# Side-chain swaps in a minibinder against a GNAT family N-acetyltransferase

The target was a GNAT family N-acetyltransferase from Actinomycetes, and the sequence used may represent one domain of the protein.

Target sequence: MPSQLSFSSDISTIDVETVHRWLSEESYWARGRTREAHERAMAGSRNYGVFDAGDGRQLGYARAITDGATFAWIADVFVDPESRGRGVGKRIMAGIIEDLEPLELKRVALFTEDAHGLYEQFGFEQLTDPESWMLRWGRGYGPSAV

The binding site combined strand, helix and loop segments rich in serine and aspartate. The binder was a 67-residue minibinder with two helices.

Starting binder sequence: SEEALKELKQILTDFEIIYLNYKRKLREILESPKGTIADIVRLYEEYRARVGAQTEKLREFLERELQ

Folding the sequences together gives this model.
Amino acid sequence: MPSQLSFSSDISTIDVETVHRWLSEESYWARGRTREAHERAMAGSRNYGVFDAGDGRQLGYARAITDGATFAWIADVFVDPESRGRGVGKRIMAGIIEDLEPLELKRVALFTEDAHGLYEQFGFEQLTDPESWMLRWGRGYGPSAV
Amino acid sequence: SEEALKELKQILTDFEIIYLNYKRKLREILESPKGTIADIVRLYEEYRARVGAQTEKLREFLERELQ
């Protein structure tokens, strides 16, 4: 039997080197993110990990940006491709929802290009009024970036 | 309380995650032909820092719960 999964919301458990490699090298959204930028993002976020309960290897990561009172943005959700089929994505989302629940936030939001089915299982839905949301691209990003 | 016990169990789980990760990485260095003493020292210093942070979290929990 494969080892069970452990979850943690404590930043001390996060394998920063491994997570940085995943995001900077294997994600479509954070390709090329520097170690320094990754650490700044972690420092400004609640951090979440899912681990192999037998050997402590990190199997997944996510973070949430929140003021603790009104809103959260879930970002950098990543599951190690070698751990697919173990329920890591569901476990991390369940843990995040449980962590955020006491905060009684009005909205929890995220951006995804390809994982809608996962997030729908946890109550996320597409925006019904997207024109009420506005985006300003940073320099060098967005549709007009070369 | 039931919530306090749950919090304590998670703090202890986090200690275990930190230790298991350290043990695994140490074994990898020891089994690698390219592993060095400097690698081990660096791993140990990282481990100390993580345990230190978790120890502080436990101290704060105990102060809160035991008054």

On the target, the site comprised strand residues S6, F7, S8 and F51, helical residues S12, T13 and E98, and loop residues D10, I14, D15 and A53 to R57. Each variant was made from the best design so far, called the parent, and compared with it. All structures and outcomes described here were computed predictions, and none was tested experimentally.

## D14N, K23Q, E45R and R50K

The first variant combined D14N and K23Q in binder helix 1 with E45R and R50K in helix 2, and predicted affinity decreased sharply. In the parent, binder D14 hydrogen-bonded to target S8, and binder R50 to the backbone of target S12 and I14. The other two positions had no persistent contacts. The variant could not be placed reliably on the target, and the effects of its swaps could not be separated.

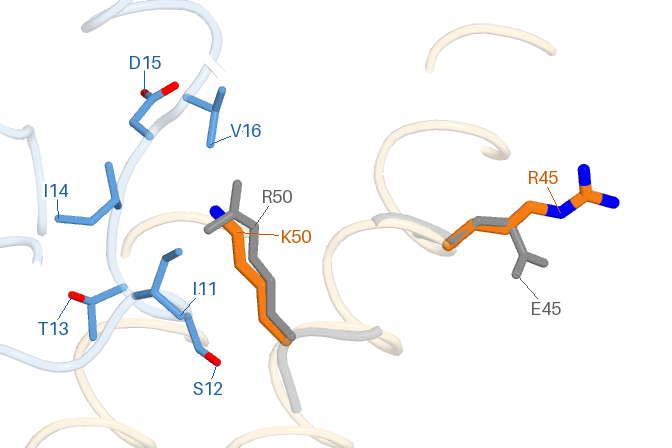
R50K and E45R overlaid on the parent's pose near target I11 to V16, with old side chains in gray, new ones in orange and target residues in blue. Each close-up shows one of several predicted models, with close polar atoms joined by dashes; the description keeps to bonds found in a majority of the models.

## R50K

On its own, R50K caused a large decrease in predicted affinity. The binder's arginine had donated hydrogen bonds to the backbone of target S12 and I14, whereas the lysine variant had no dependable binding mode. Lysine keeps the charge but is shorter and lacks the broad guanidinium group, which may have made these bonds harder to maintain in this parent.

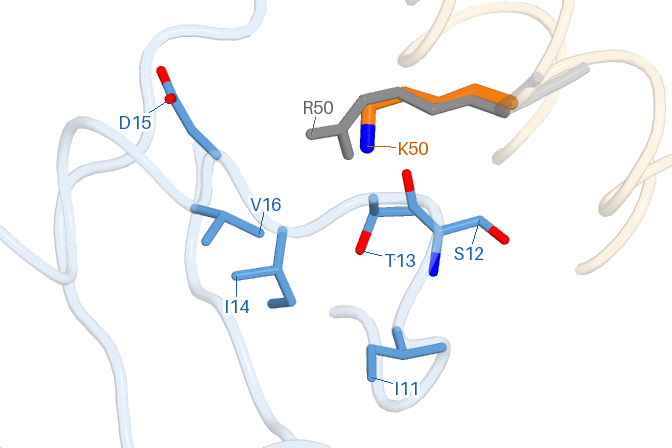
R50K superimposed on the parent's pose, beside target I11 to V16.

## T55V

Predicted affinity fell steeply with T55V in helix 2. Binder T55 had no lasting contact with the target, yet exchanging its hydroxyl for a methyl group left the complex uncertain. The contacts did not explain this loss.

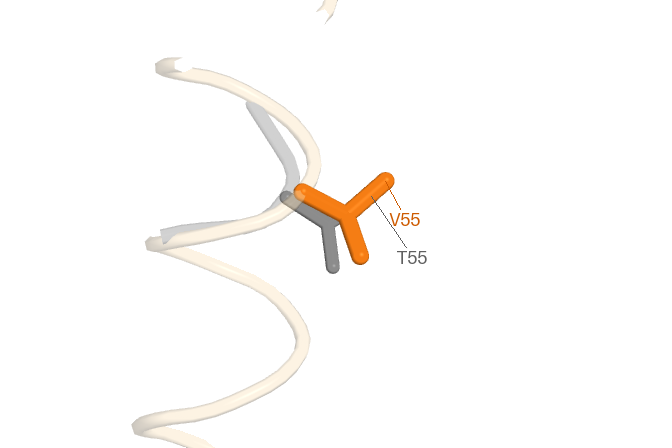
T55V overlaid on the parent's pose, with no target residue near enough to draw.

## Q10Y

The helix 1 swap Q10Y left predicted affinity essentially unchanged. The binder's glutamine had hydrogen-bonded to the backbone of target F7, and the tyrosine bonded to target E98 instead. One polar contact plausibly compensated for the other, and the parent kept Q10.

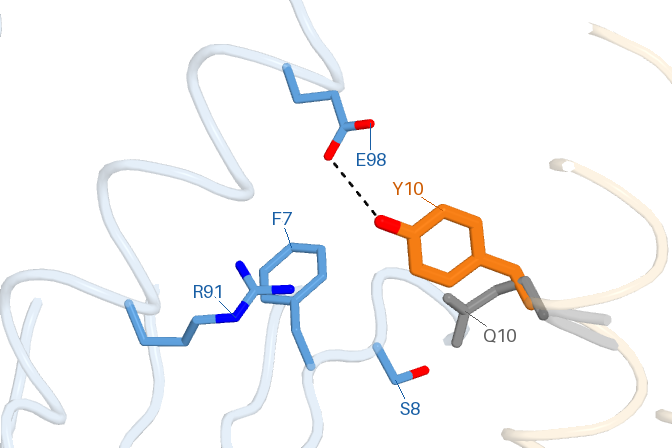
Q10Y with target F7, S8, R91 and E98.

## D14Q, I18Y, L20V and R50H

Together, D14Q, I18Y, L20V and R50H greatly decreased predicted affinity. All four binder positions had been at the interface: D14 and R50 formed hydrogen bonds, I18 lay against target S12 and T13, and L20 against target D55. No reliable complex emerged. Altered reach and bulk on both helices may have spoiled the fit, but no single swap could be blamed.

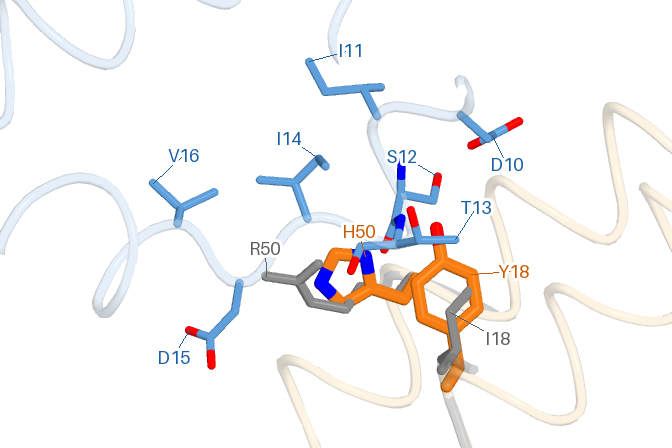
R50H and I18Y laid over the parent's pose, near target D10 to V16.

## E2K

With E2K, near the start of helix 1, predicted affinity increased. Neither side chain made a sustained contact with the target, so direct interactions did not account for the gain. Replacing a negative charge with a positive one might have suited the acidic site at longer range. This variant became the parent.

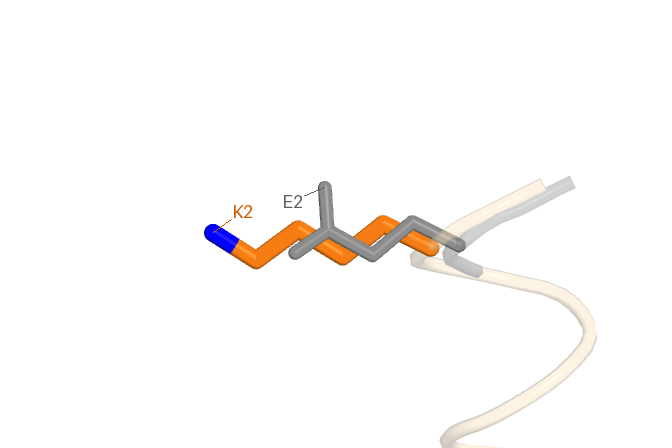
E2K, with no target residue close enough to be shown.

## Q54L

The helix 2 swap Q54L increased predicted affinity. Binder Q54 had only grazed target D10 and S12, whereas leucine packed against S12. A branched nonpolar side chain probably covered this patch more snugly than a flexible amide, as even a serine offers some carbon surface for packing. Q54L was carried forward alongside E2K.

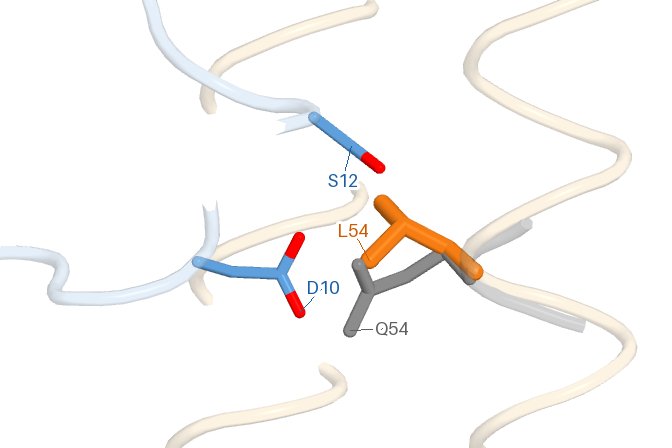
Q54L beside target D10 and S12.

## Q10G, L20F, R24L and R50Q

A large decrease in predicted affinity followed the combination of Q10G, L20F, R24L and R50Q. Binder Q10, R24 and R50 had all hydrogen-bonded to the target backbone, R24 doing so at target D55, where binder L20 also rested. The variant's position on the target was unresolved. Glycine and leucine cannot form side-chain hydrogen bonds, and the removal of two positive charges near an acidic surface may have added to the cost.

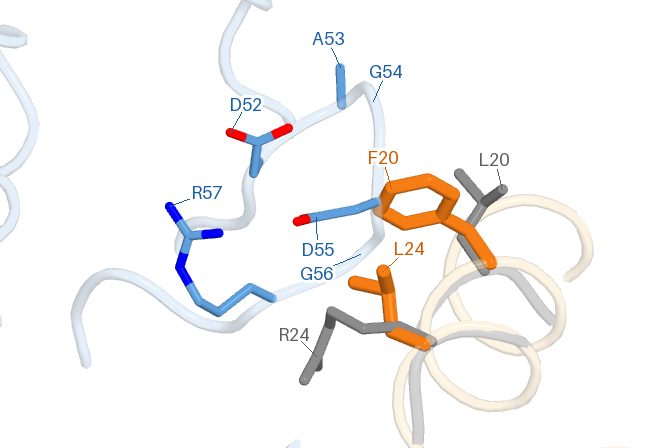
R24L and L20F superimposed on the parent's pose, next to target D52 to R57.

## I17G

I17G, in the middle of helix 1, lowered predicted affinity drastically. The binder's isoleucine had nestled against target S6, T13 and F51, an aromatic residue in a largely polar site. With glycine, no convincing complex was obtained. Removing the side chain presumably eliminated this packing and may also have loosened the helix.

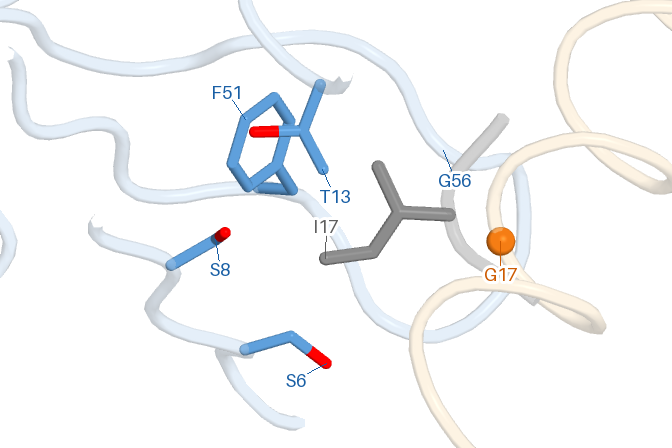
I17G overlaid on the parent's pose, with target S6, S8, T13, F51 and G56.

## D14S, I17Y, R24Q and L54H

The variant carrying D14S, I17Y, R24Q and L54H showed a steep decrease in predicted affinity. The swaps replaced the binder's hydrogen-bonding partners for target S8 and D55, and put larger, more polar rings where aliphatic groups had met target F51 and S12. Any of these changes could have contributed, and the modelled arrangement was too uncertain to reveal new contacts.

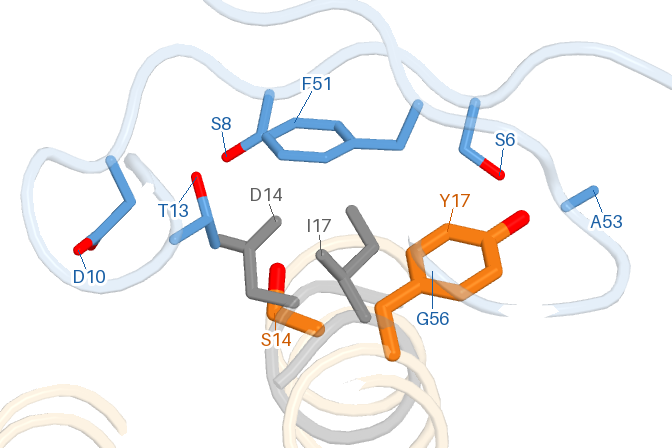
I17Y and D14S laid over the parent's pose, near target residues including S8, D10, T13 and F51.

## I37L, D39E, A49E and R50K

When I37L, D39E, A49E and R50K were introduced together in helix 2, predicted affinity increased. Binder positions 37, 39 and 49 had no stable target contacts before or after. Binder K50 preserved the hydrogen bonds to the backbone of target S12 and I14 and also packed against S12.

R50K alone had been very damaging in the starting design, so its effect evidently depended on context. The inherited E2K and Q54L, or the three accompanying swaps, may have helped accommodate the lysine. The gain could not be assigned to any one swap, and all four passed into the new parent.

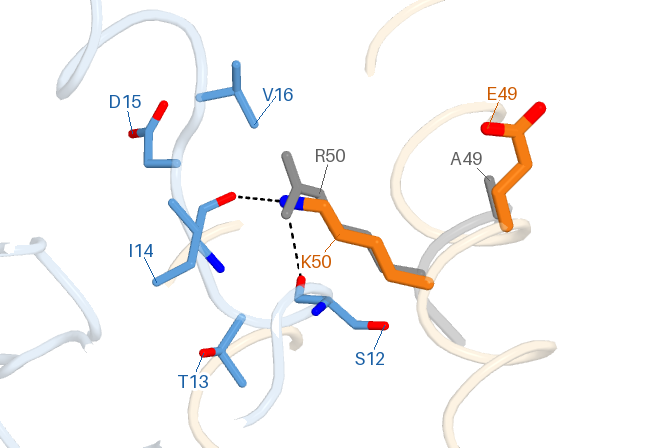
R50K and A49E with target S12 to V16.

## I17H

Predicted affinity decreased greatly with I17H. The binder's histidine still packed against target T13 and F51, reached G56 and formed a hydrogen bond to the T13 backbone, but it lost the contact with target S6. The new bond apparently did not make up for placing a flat, polar ring where isoleucine had fitted.

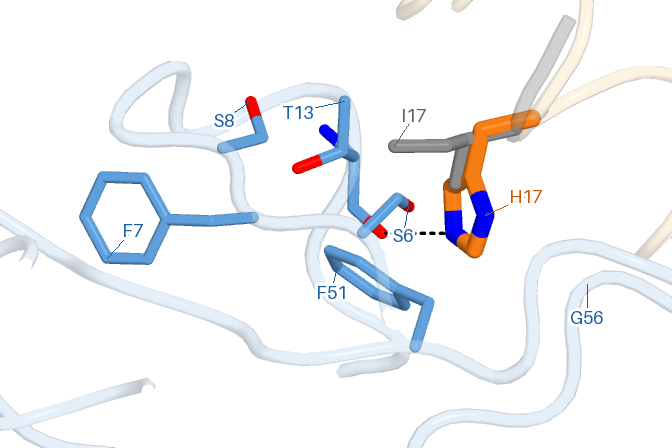
I17H among target S6, F7, S8, T13, F51 and G56.

## L54N

L54N produced a large drop in predicted affinity. The binder's leucine had rested on target S12, whereas the polar asparagine only brushed target D10. Binder I18 picked up contact with S12, evidently without compensating. Like Q54L, this result suggested a preference for nonpolar packing at binder position 54.

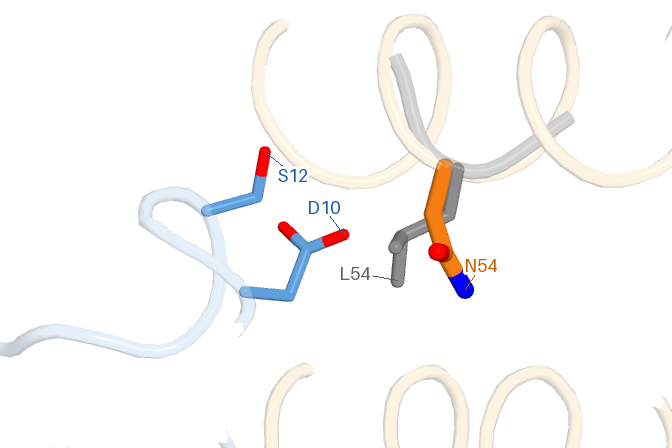
L54N beside target D10 and S12.

## K25Q

After the helix 1 swap K25Q, predicted affinity was far lower. Binder K25 had formed a salt bridge with target D15, and the variant had no well-defined placement. Glutamine can donate hydrogen bonds but is neutral, so the positive charge was probably important here.

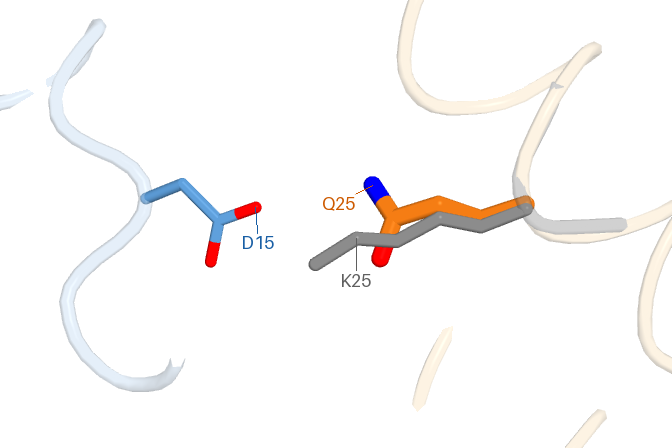
K25Q superimposed on the parent's pose, opposite target D15.

## Q10N, K25M, A53P and L54A

Combining Q10N, K25M, A53P and L54A decreased predicted affinity severely. The swaps shortened the amide that had reached target F7, removed the charge paired with target D15 and trimmed the side chain covering target S12. Proline, replacing a binder alanine that had scarcely met the target, may also have distorted helix 2. The modelled complex was unreliable, and these possible causes could not be distinguished.

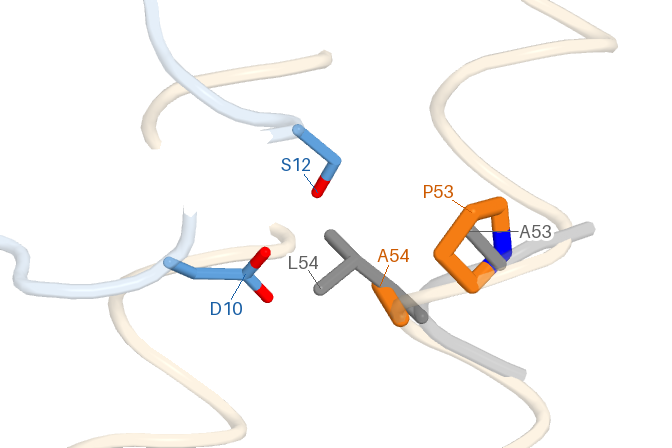
L54A and A53P with target D10 and S12.

## K6A, N21F, A53L and K57L

Predicted affinity dropped sharply with K6A, N21F, A53L and K57L. Replacing binder K6 and K57 removed their salt bridges to target E98 and D10, respectively. Binder F21 packed against target D15, which the asparagine had only skimmed, while binder position 53 remained marginal.

Elsewhere, binder K25 lost its salt bridge to target D15, binder R24 its packing against target D55, and binder K50 its bond to target I14. Binder I18 and L20 gained contact with target S12 and G56, respectively. The added packing seemed a poor substitute for the lost polar interactions.

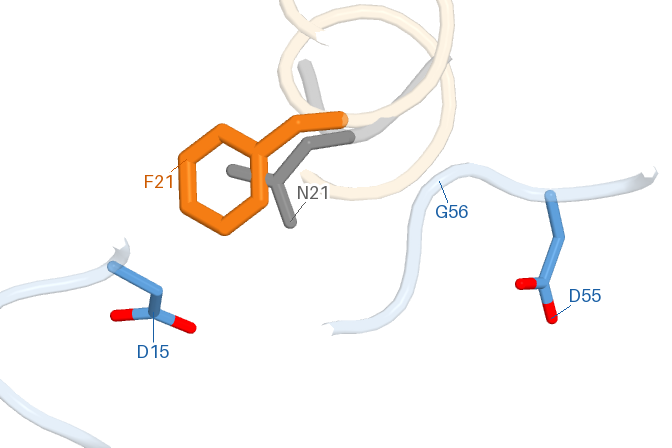
N21F near target D15, D55 and G56.

## D14H

The single swap D14H led to a large decrease in predicted affinity. Binder D14 had sat close to the similarly charged target D10. Histidine relieved that pairing, kept the hydrogen bond to target S8 and packed against target S8, D10 and T13. However, binder Q10 lost its bond to the backbone of target F7, suggesting that the bulkier ring disturbed the fit one helical turn away.

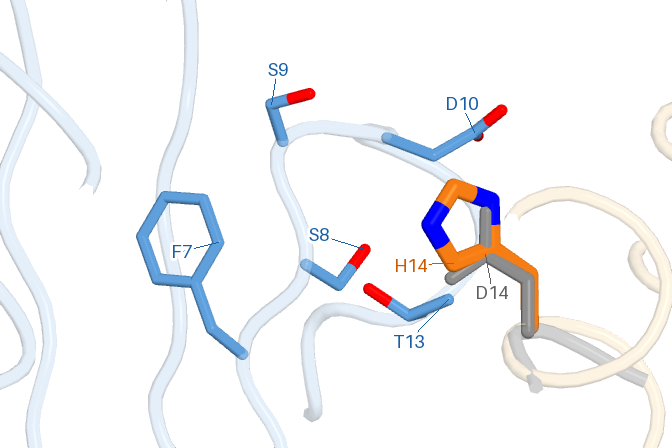
D14H with target F7 to D10 and T13.

## E31K, I40A, G52R and L54N

E31K, I40A, G52R and L54N jointly reduced predicted affinity by a wide margin. Of these binder positions, only L54 had consistently touched the target, at S12, and the variant could not be positioned with confidence. L54N had been very costly alone in the same parent and may have sufficed here, although the other swaps could have contributed.

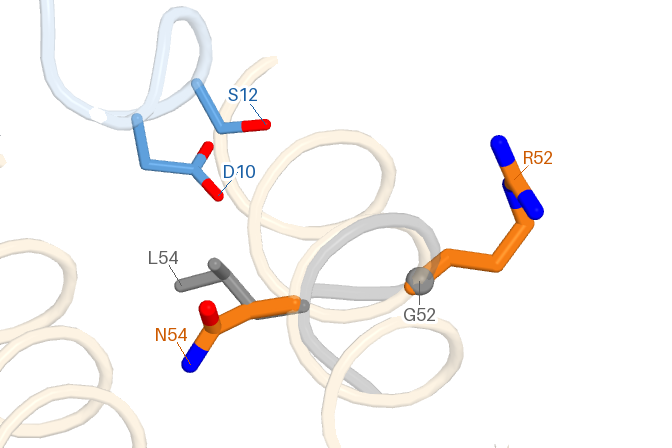
L54N and G52R overlaid on the parent's pose, near target D10 and S12.

## L20R

With L20R in helix 1, predicted affinity stayed about level. The binder's arginine lay against target D55, as leucine had, and added hydrogen bonds to the backbone of target A53 and G54. The cost of ordering and desolvating a long, charged side chain may have offset those bonds. The parent retained L20.

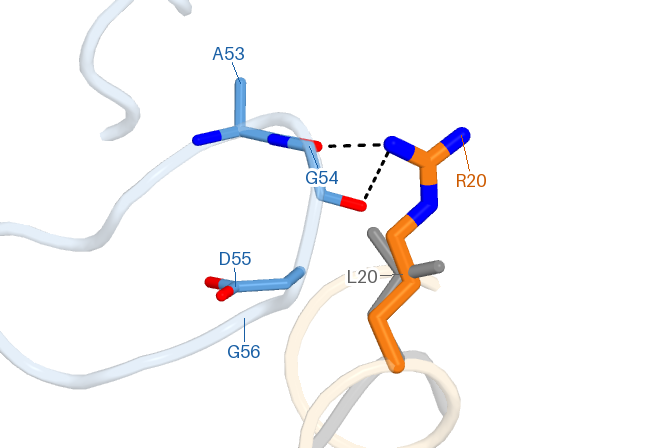
L20R alongside target A53 to G56.

## The resulting design

The best design carried E2K, I37L, D39E, A49E, R50K and Q54L. Its predicted affinity was far higher than that of the starting binder, and its interface was modelled with confidence.

Final binder sequence: SKEALKELKQILTDFEIIYLNYKRKLREILESPKGTLAEIVRLYEEYREKVGALTEKLREFLERELQ

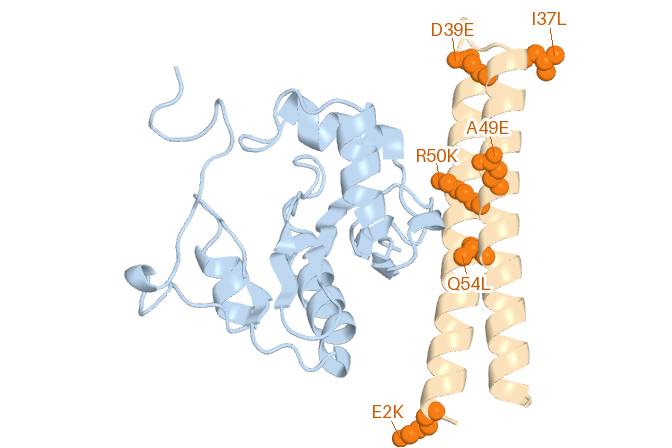
The whole final complex, with the target in pale blue, the binder in pale orange and side chains that differ from the start as orange spheres.

## What the predictions favored

The predictions favored aliphatic packing surrounded by polar contacts. Binder position 17 preferred isoleucine to glycine or histidine against target S6, T13 and F51, and position 54 preferred leucine to either amide against target S12. Binder I18 and L20 extended the packing to target T13 and D55.

Binder lysines 6, 25 and 57 paired with target E98, D15 and D10, respectively, although only K25 was tested alone. Binder Q10 and R24 hydrogen-bonded to the target backbone, and the compact D14 suited target S8 better than histidine did. At binder position 50, a long, positive donor engaged the backbone of target S12 and I14, with lysine succeeding only alongside other swaps. Tyrosine at binder position 10 and arginine at 20 were tolerated without gain.

The predictions argued against removing the salt bridges, putting polar side chains at binder positions 17 or 54, and accepting new packing at the expense of existing polar bonds. They also cautioned against treating residues outside the interface as free to change, since T55V sharply decreased predicted affinity while E2K increased it.